# A nanobody against a Methylobacterium carrier domain

A proline sits in an exposed loop of the target, a carrier domain-containing protein from an unclassified Methylobacterium. That loop and a nearby helix made up the site for the nanobody studied here.

The target sequence, possibly one domain of a larger protein: MSTPSKIEDATHDSVVAFLIETLQPYRTEAGEPLSAATTIEAVGIDSFDFVEILFKIEDHYGIDLDFNANLKFTDLKTIGDLAGEIASFKTRKIAA

The starting nanobody: EVQLVESGGGLVQAGGSLRLSCVASGITGSLISMAWYRQPPGNERDWVATILGDILAYADSVKGRFTVSRDNAKNTLYLQMNSLEPEDTATYYCWDYDNKIWGQGTLVTVSS

The predicted pose of the binder on its target:
Amino acid sequence: MSTPSKIEDATHDSVVAFLIETLQPYRTEAGEPLSAATTIEAVGIDSFDFVEILFKIEDHYGIDLDFNANLKFTDLKTIGDLAGEIASFKTRKIAA
Amino acid sequence: EVQLVESGGGLVQAGGSLRLSCVASGITGSLISMAWYRQPPGNERDWVATILGDILAYADSVKGRFTVSRDNAKNTLYLQMNSLEPEDTATYYCWDYDNKIWGQGTLVTVSS
């Protein structure tokens, strides 16, 4: 696979690619092709599916997302913004 | 202006292979951020694969069977489709994320 499964190896583009791969099956409506610029609202995912997606992200990268401390995911701006949030765990894990 | 033209579709037996091409014209440059989609008869367009620079993502239904590649010298994006199944029957489209344009499509029919 071309997308890294370890958070220390993740790049912004690799996280975007992983998110596109992971979000696509959950879309409830057709829309413009997913990209880093796609808003989370425009993806068209219900709130229960979004929780499942967060667990998949945690499993893929081996990280523990704090659902309460992360921004409301329906309030996140774009897929790129979410990718940036995920990639920030690289800095926190390494520095500890 | 940028135009995308897909080619390489056709009729193929189940288990067979096809290589699709998507040629960009009108603007020289990069096929850096591109995707393949497909539209089965009577259905909406489904995502197949995305390429972002050197990073690839694939739909679960095509992983291990389809491969995306790019030849920048020819301004061409490829989709290598192996182990084709009747469920892969669709019109295949390429998409350019930067220019937000679709190609015209190329029909792939997989017979059992």

All structures were computed, and every effect on binding was judged from a prediction of the interface rather than measured. Residues are numbered sequentially along each chain, not by an antibody scheme. Each trial mutated the incumbent, the best design up to that point, and was compared with it.

At the start, the target's Pro33 lay against the binder's framework residues Tyr37 and Trp102 and its CDR3 residues Trp95 and Tyr97. Along the target helix, Ile55 of CDR2 met Ser14, Leu52 covered Val16 and Ala17, and Ala57 also touched Ala17. The binder's framework Trp47 rested on the target's Ile20, Glu21 and Gln24, and its Lys63 formed a salt bridge with Glu21.

## The proline loop and the start of the helix

Trial 1 made Y97R in CDR3, and the modelled interface deteriorated. Tyr97 had lain along the target's Pro33, Leu34 and Ser35 and formed a hydrogen bond to the Leu34 backbone. The arginine variant could not be placed with confidence, so its contacts were unknown. Arginine can donate hydrogen bonds, but it is flexible and charged, and probably made a poor substitute for a flat ring against these uncharged residues.

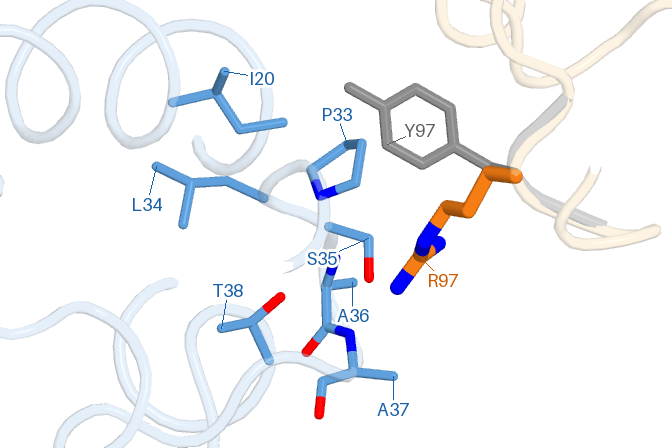
Y97R, laid onto the earlier design's pose near target Pro33, Leu34 and Ser35, with the old side chain gray, the new one orange and target residues blue. The close-ups each come from a single predicted structure, whose polar contacts are dashed; the text counts only contacts that most of the models share.

Trial 2 tested I55M in CDR2, which scored below the incumbent. Ile55 had rested against the target's Ser14, and with methionine there was no reliable docking to inspect. A longer, more mobile side chain may have been hard to accommodate so close to the helix. The starting design remained the incumbent.

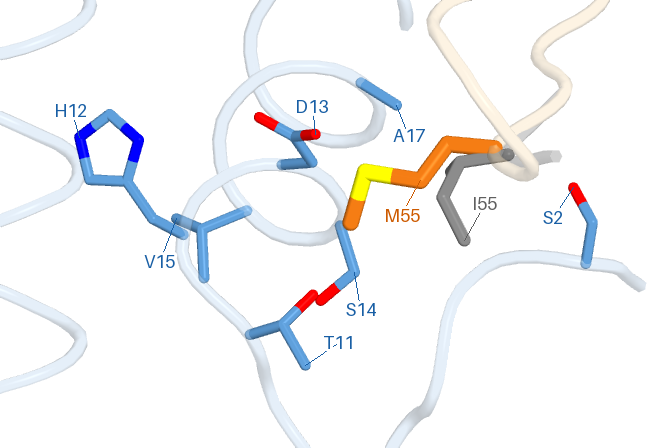
I55M, overlaid on the earlier pose, with target Asp13, Ser14 and Ala17.

## CDR2 along the helix

With L56T in trial 3, the modelled interface improved. Leu56 of CDR2 had only grazed the target's Ser2 and Thr3, whereas Thr56 brushed Ala17. A smaller, more polar residue may have suited this lightly engaged position, or let CDR2 settle differently. The binder's Asp60 also came near the target's Glu21, a pairing of like charges that would normally be unfavorable, so the contacts did not readily explain the gain. L56T was carried forward.

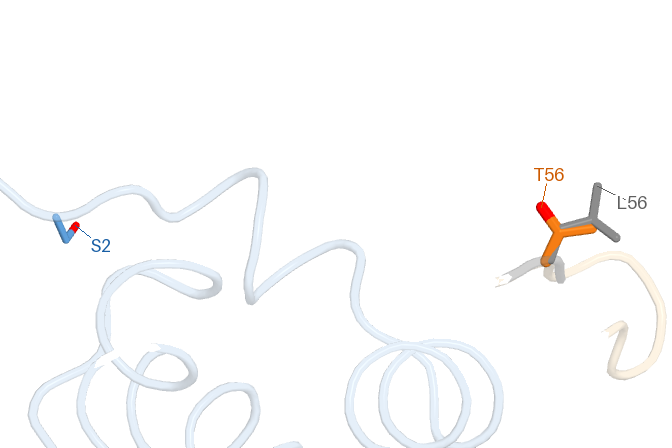
L56T in CDR2, shown with target Ser2.

Trial 4 introduced L52N, also in CDR2, and the variant was predicted to bind much more weakly. Leu52 had covered the target's Val16 and Ala17, a nonpolar patch on the helix, and its replacement left the binding mode uncertain. Asparagine branches at the same carbon as leucine but ends in a polar amide. That group would have given up water on burial, with no hydrogen-bonding partner in either target side chain.

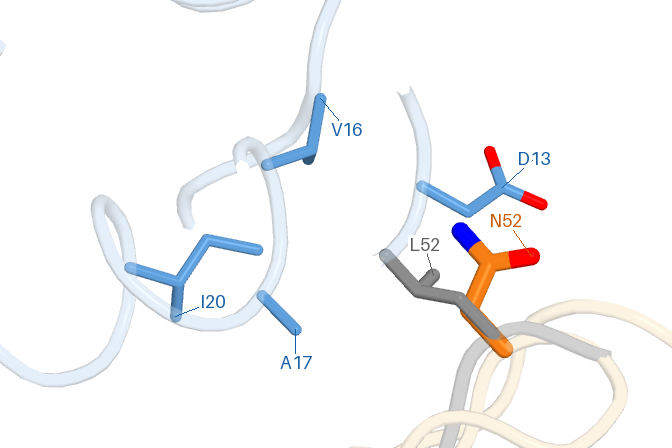
L52N, superposed on the earlier pose beside target Asp13, Val16, Ala17 and Ile20.

L52A, in trial 5, scored far below the incumbent. No dependable pose emerged to replace the leucine's packing on the target's Val16 and Ala17. Alanine kept the position nonpolar, but a lone methyl group presumably could not reach across the patch.

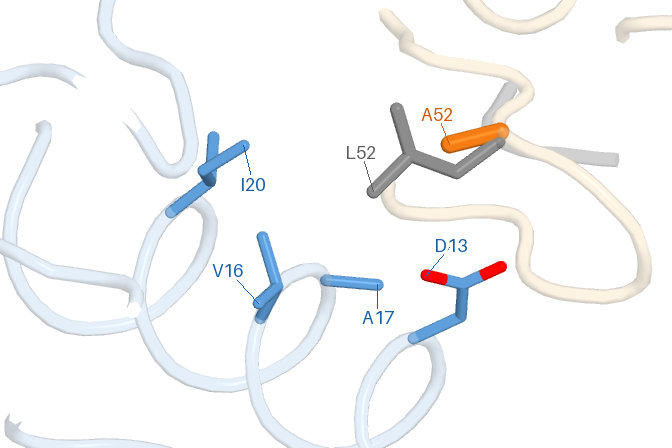
L52A, placed on the earlier pose with target Val16, Ala17 and their neighbors.

## The hydrophobic contacts of CDR2 and CDR3

Trial 6 made Y97P, and the modelled interaction became much weaker. In the incumbent, Tyr97 touched the target's Pro33 and Ser35 and kept its hydrogen bond to the Leu34 backbone. The proline variant had no well-defined position on the target. Proline offers neither an aromatic face nor a hydroxyl, and its restricted backbone could also have reshaped CDR3.

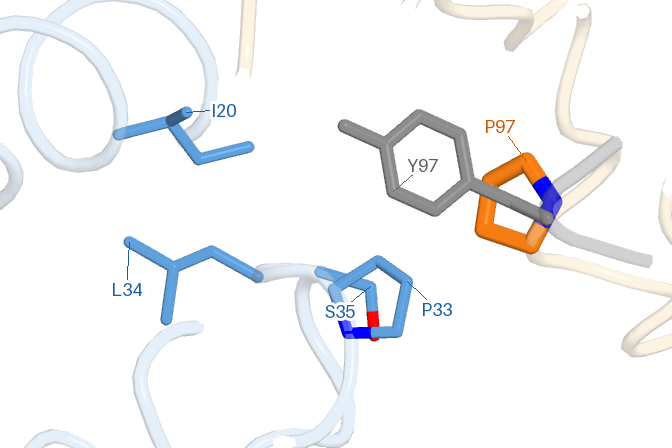
Y97P near target Ile20, Pro33, Leu34 and Ser35.

In trial 7, L52Y made the modelled interface deteriorate sharply. The prediction no longer settled on an arrangement, so nothing could be said about how tyrosine met the target's Val16 and Ala17. Its long, rigid side chain may have been too bulky for the space that leucine filled between CDR2 and the helix.

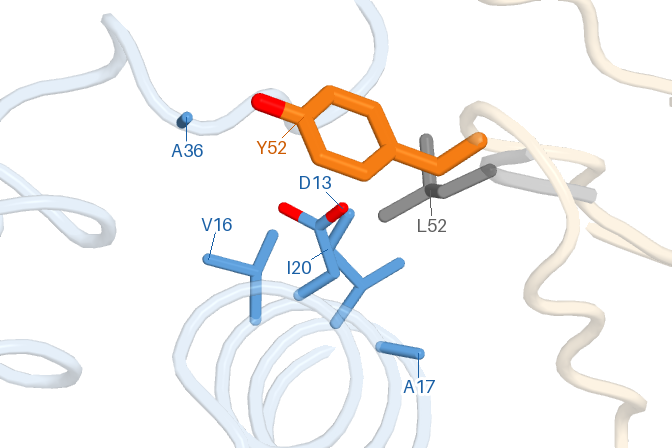
L52Y among target Asp13, Val16, Ala17, Ile20 and Ala36.

Trial 8 tried L52M, which was predicted to bind more weakly, though the loss was smaller than with asparagine, alanine or tyrosine. Its docking was also uncertain. Methionine is nonpolar and close to leucine in volume, which may explain the milder penalty. Being unbranched and more flexible, it probably matched the target's Val16 and Ala17 less precisely.

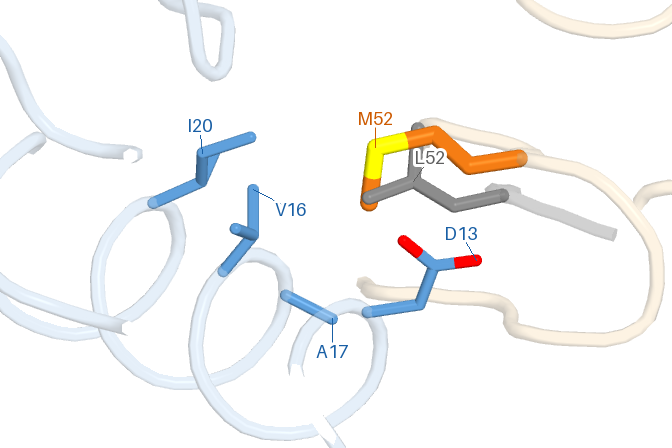
L52M facing target Val16 and Ala17, with Asp13 and Ile20 nearby.

After L52V in trial 9, the design scored far below the incumbent and lacked a trustworthy pose. Valine is a carbon shorter than leucine and branches next to the backbone, so it may have fallen short of the target's Val16 and Ala17. Together, these substitutions suggested that hydrophobicity alone was insufficient at position 52, and that length and shape mattered too.

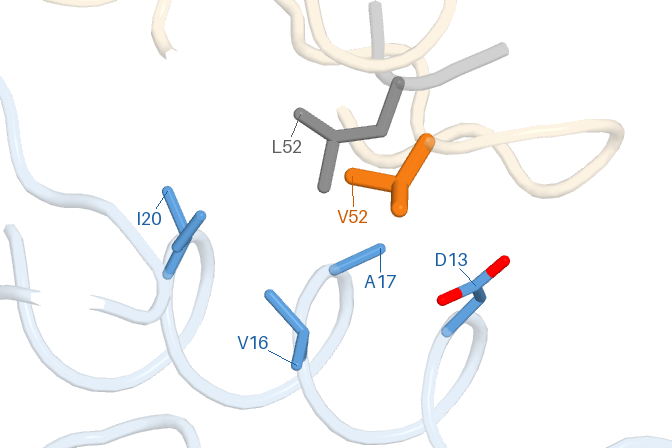
L52V with target Asp13, Val16, Ala17 and Ile20.

Trial 10 made W95F in CDR3, and the modelled interaction weakened greatly. Trp95 had lain against the target's Glu32 and Pro33, while the phenylalanine variant could not be located reliably on the target. Proline rings often stack on aromatic faces, their slightly positive hydrogens pointing toward the electron-rich ring. Phenylalanine kept an aromatic face, but the broader indole of tryptophan probably covered Pro33 better.

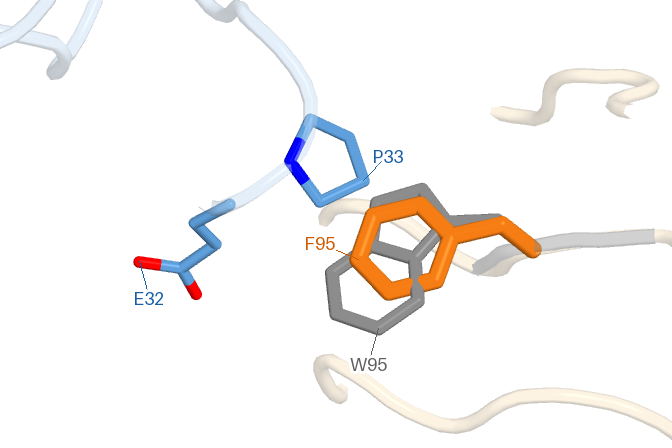
W95F, laid onto the earlier pose next to target Glu32 and Pro33.

Y97N followed in trial 11 and was predicted to bind far more weakly. Tyrosine had provided packing against the target's Pro33 and Ser35 and a hydrogen bond to the Leu34 backbone, none of which could be confirmed in the uncertain asparagine complex. Asparagine can form hydrogen bonds, but it likely lacked the reach and surface to do both jobs. The L56T design remained the incumbent.

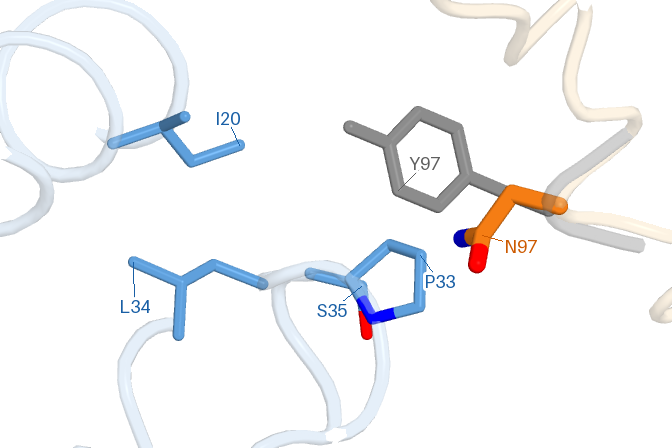
Y97N, overlaid on the earlier pose with target Ile20, Pro33, Leu34 and Ser35.

## CDR1 and the edge of the helix

Trial 12 introduced I32K in CDR1, and the modelled interaction got stronger. Ile32 had made no consistent contact with the target, whereas Lys32 formed a salt bridge with the target's Asp13. Lysine's long, positively charged side chain reached an acidic group that isoleucine could not pair with, a plausible source of the gain. The incumbent now carried I32K+L56T.

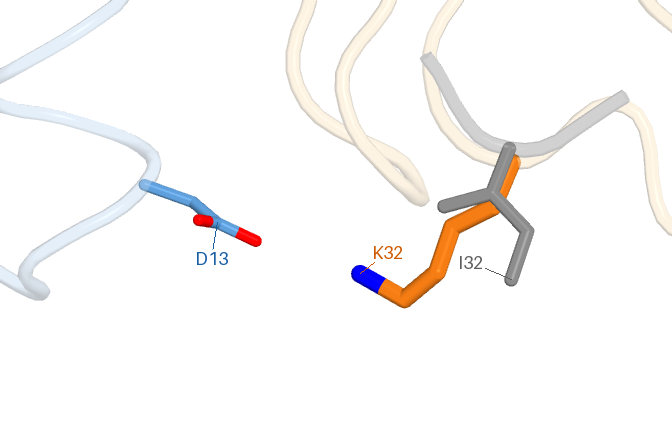
I32K in CDR1 beside target Asp13.

## CDR3 around the proline

Trial 13 repeated Y97R in this new background, where it scored far below the incumbent. Tyr97 here touched the target's Ser35 and still hydrogen-bonded to the Leu34 backbone, while the arginine variant again had no secure placement. That backbone bond had persisted across the incumbents as the packing around it varied. It may have helped fix CDR3 on the loop, though no substitution separated its contribution from that of the ring.

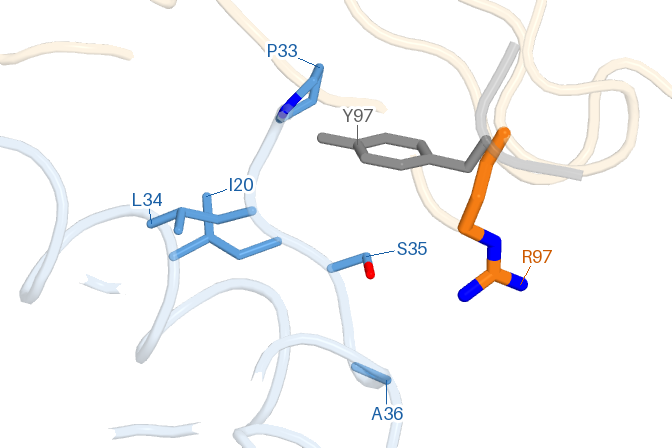
Y97R, superposed on the earlier pose near target Pro33, Leu34, Ser35 and Ala36.

With K100P in trial 14, the modelled interface deteriorated severely. Lys100 of CDR3 had made only glancing contact with the target's Glu32, and the proline variant's binding mode was unresolved. So slight a contact hardly accounted for the loss. Proline removes a backbone hydrogen-bond donor and limits backbone angles, so it may have distorted CDR3, and losing a positive charge near an acidic residue could have added to the cost.

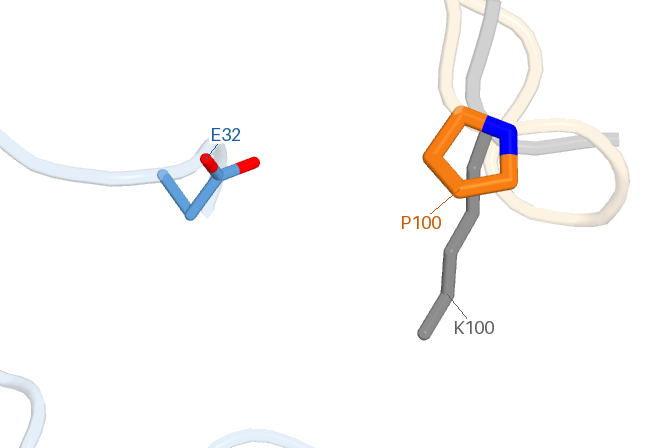
K100P in CDR3 with target Glu32.

Trial 15 made W95L, and the variant was predicted to bind much more weakly. Trp95 had rested on the target's Pro33, but the leucine complex was too uncertain to yield contacts. Leucine is hydrophobic yet neither broad nor flat. Alongside the phenylalanine result, this suggested that the position needed the full expanse of tryptophan.

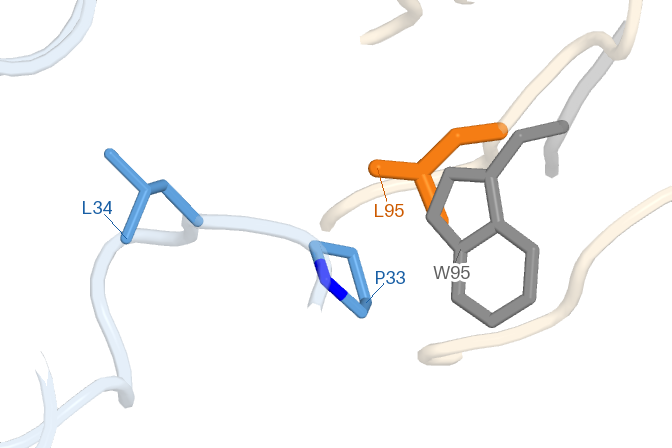
W95L next to target Pro33 and Leu34.

## CDR2 at the start of the helix

Trial 16 tested I55A, and the modelled interface improved greatly. Ile55 had touched the target's Ser14, whereas the smaller Ala55 lay against both Asp13 and Ser14. Elsewhere, the binder's Glu44 lost its contact with the target's Ala30. Removing bulk probably let CDR2 sit closer to the helix, an interpretation that also fitted the poorer result with methionine. The mutation was kept.

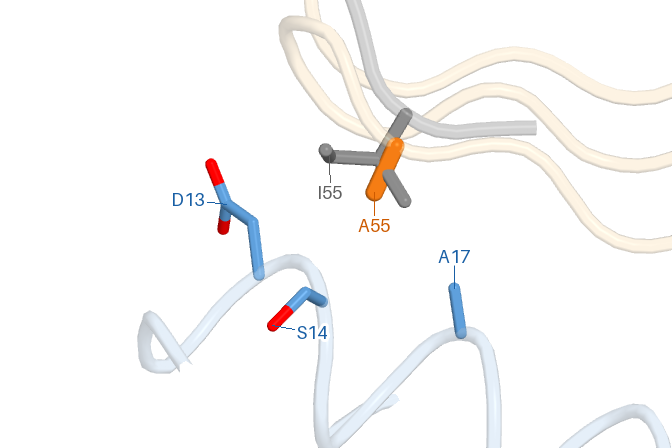
I55A with target Asp13, Ser14 and Ala17.

## The whole interface

The best design overall carried I32K+I55A+L56T. It scored far above the starting nanobody, although confidence in its predicted interface was only moderate.

Its sequence: EVQLVESGGGLVQAGGSLRLSCVASGITGSLKSMAWYRQPPGNERDWVATILGDATAYADSVKGRFTVSRDNAKNTLYLQMNSLEPEDTATYYCWDYDNKIWGQGTLVTVSS

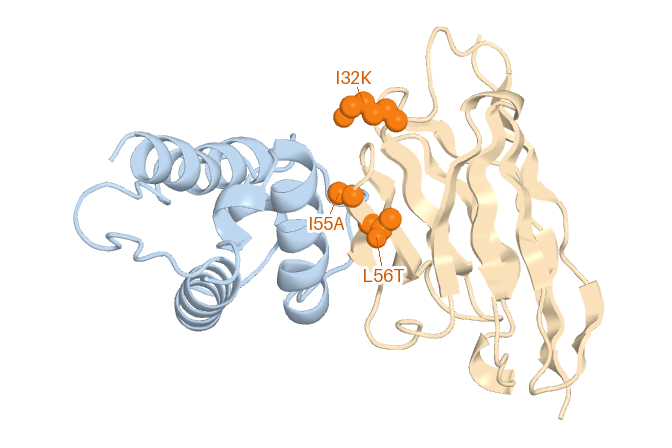
The final complex, with the target pale blue, the binder pale orange and the side chains that differ from the start as orange spheres.

At the target loop, the predictions favored aromatic side chains around Pro33, with the binder's Trp95 for a broad face and Tyr97 for packing and a hydrogen bond to the Leu34 backbone. The binder's Tyr37 and Trp102 completed that cluster but were never varied. Also untested were its Trp47, against the target's Ile20, Glu21 and Gln24, and its Lys63, paired with Glu21.

On the helix, the predictions favored leucine at binder position 52 to cover the target's Val16 and Ala17, and a small residue at 55 to approach Asp13 and Ser14. They also preferred lysine at 32, opposite the target's Asp13, and threonine over leucine at 56. They argued against bulk at 55, changes of size, shape or polarity at 52, smaller side chains at 95, nonaromatic ones at 97, and proline at CDR3 positions 97 or 100.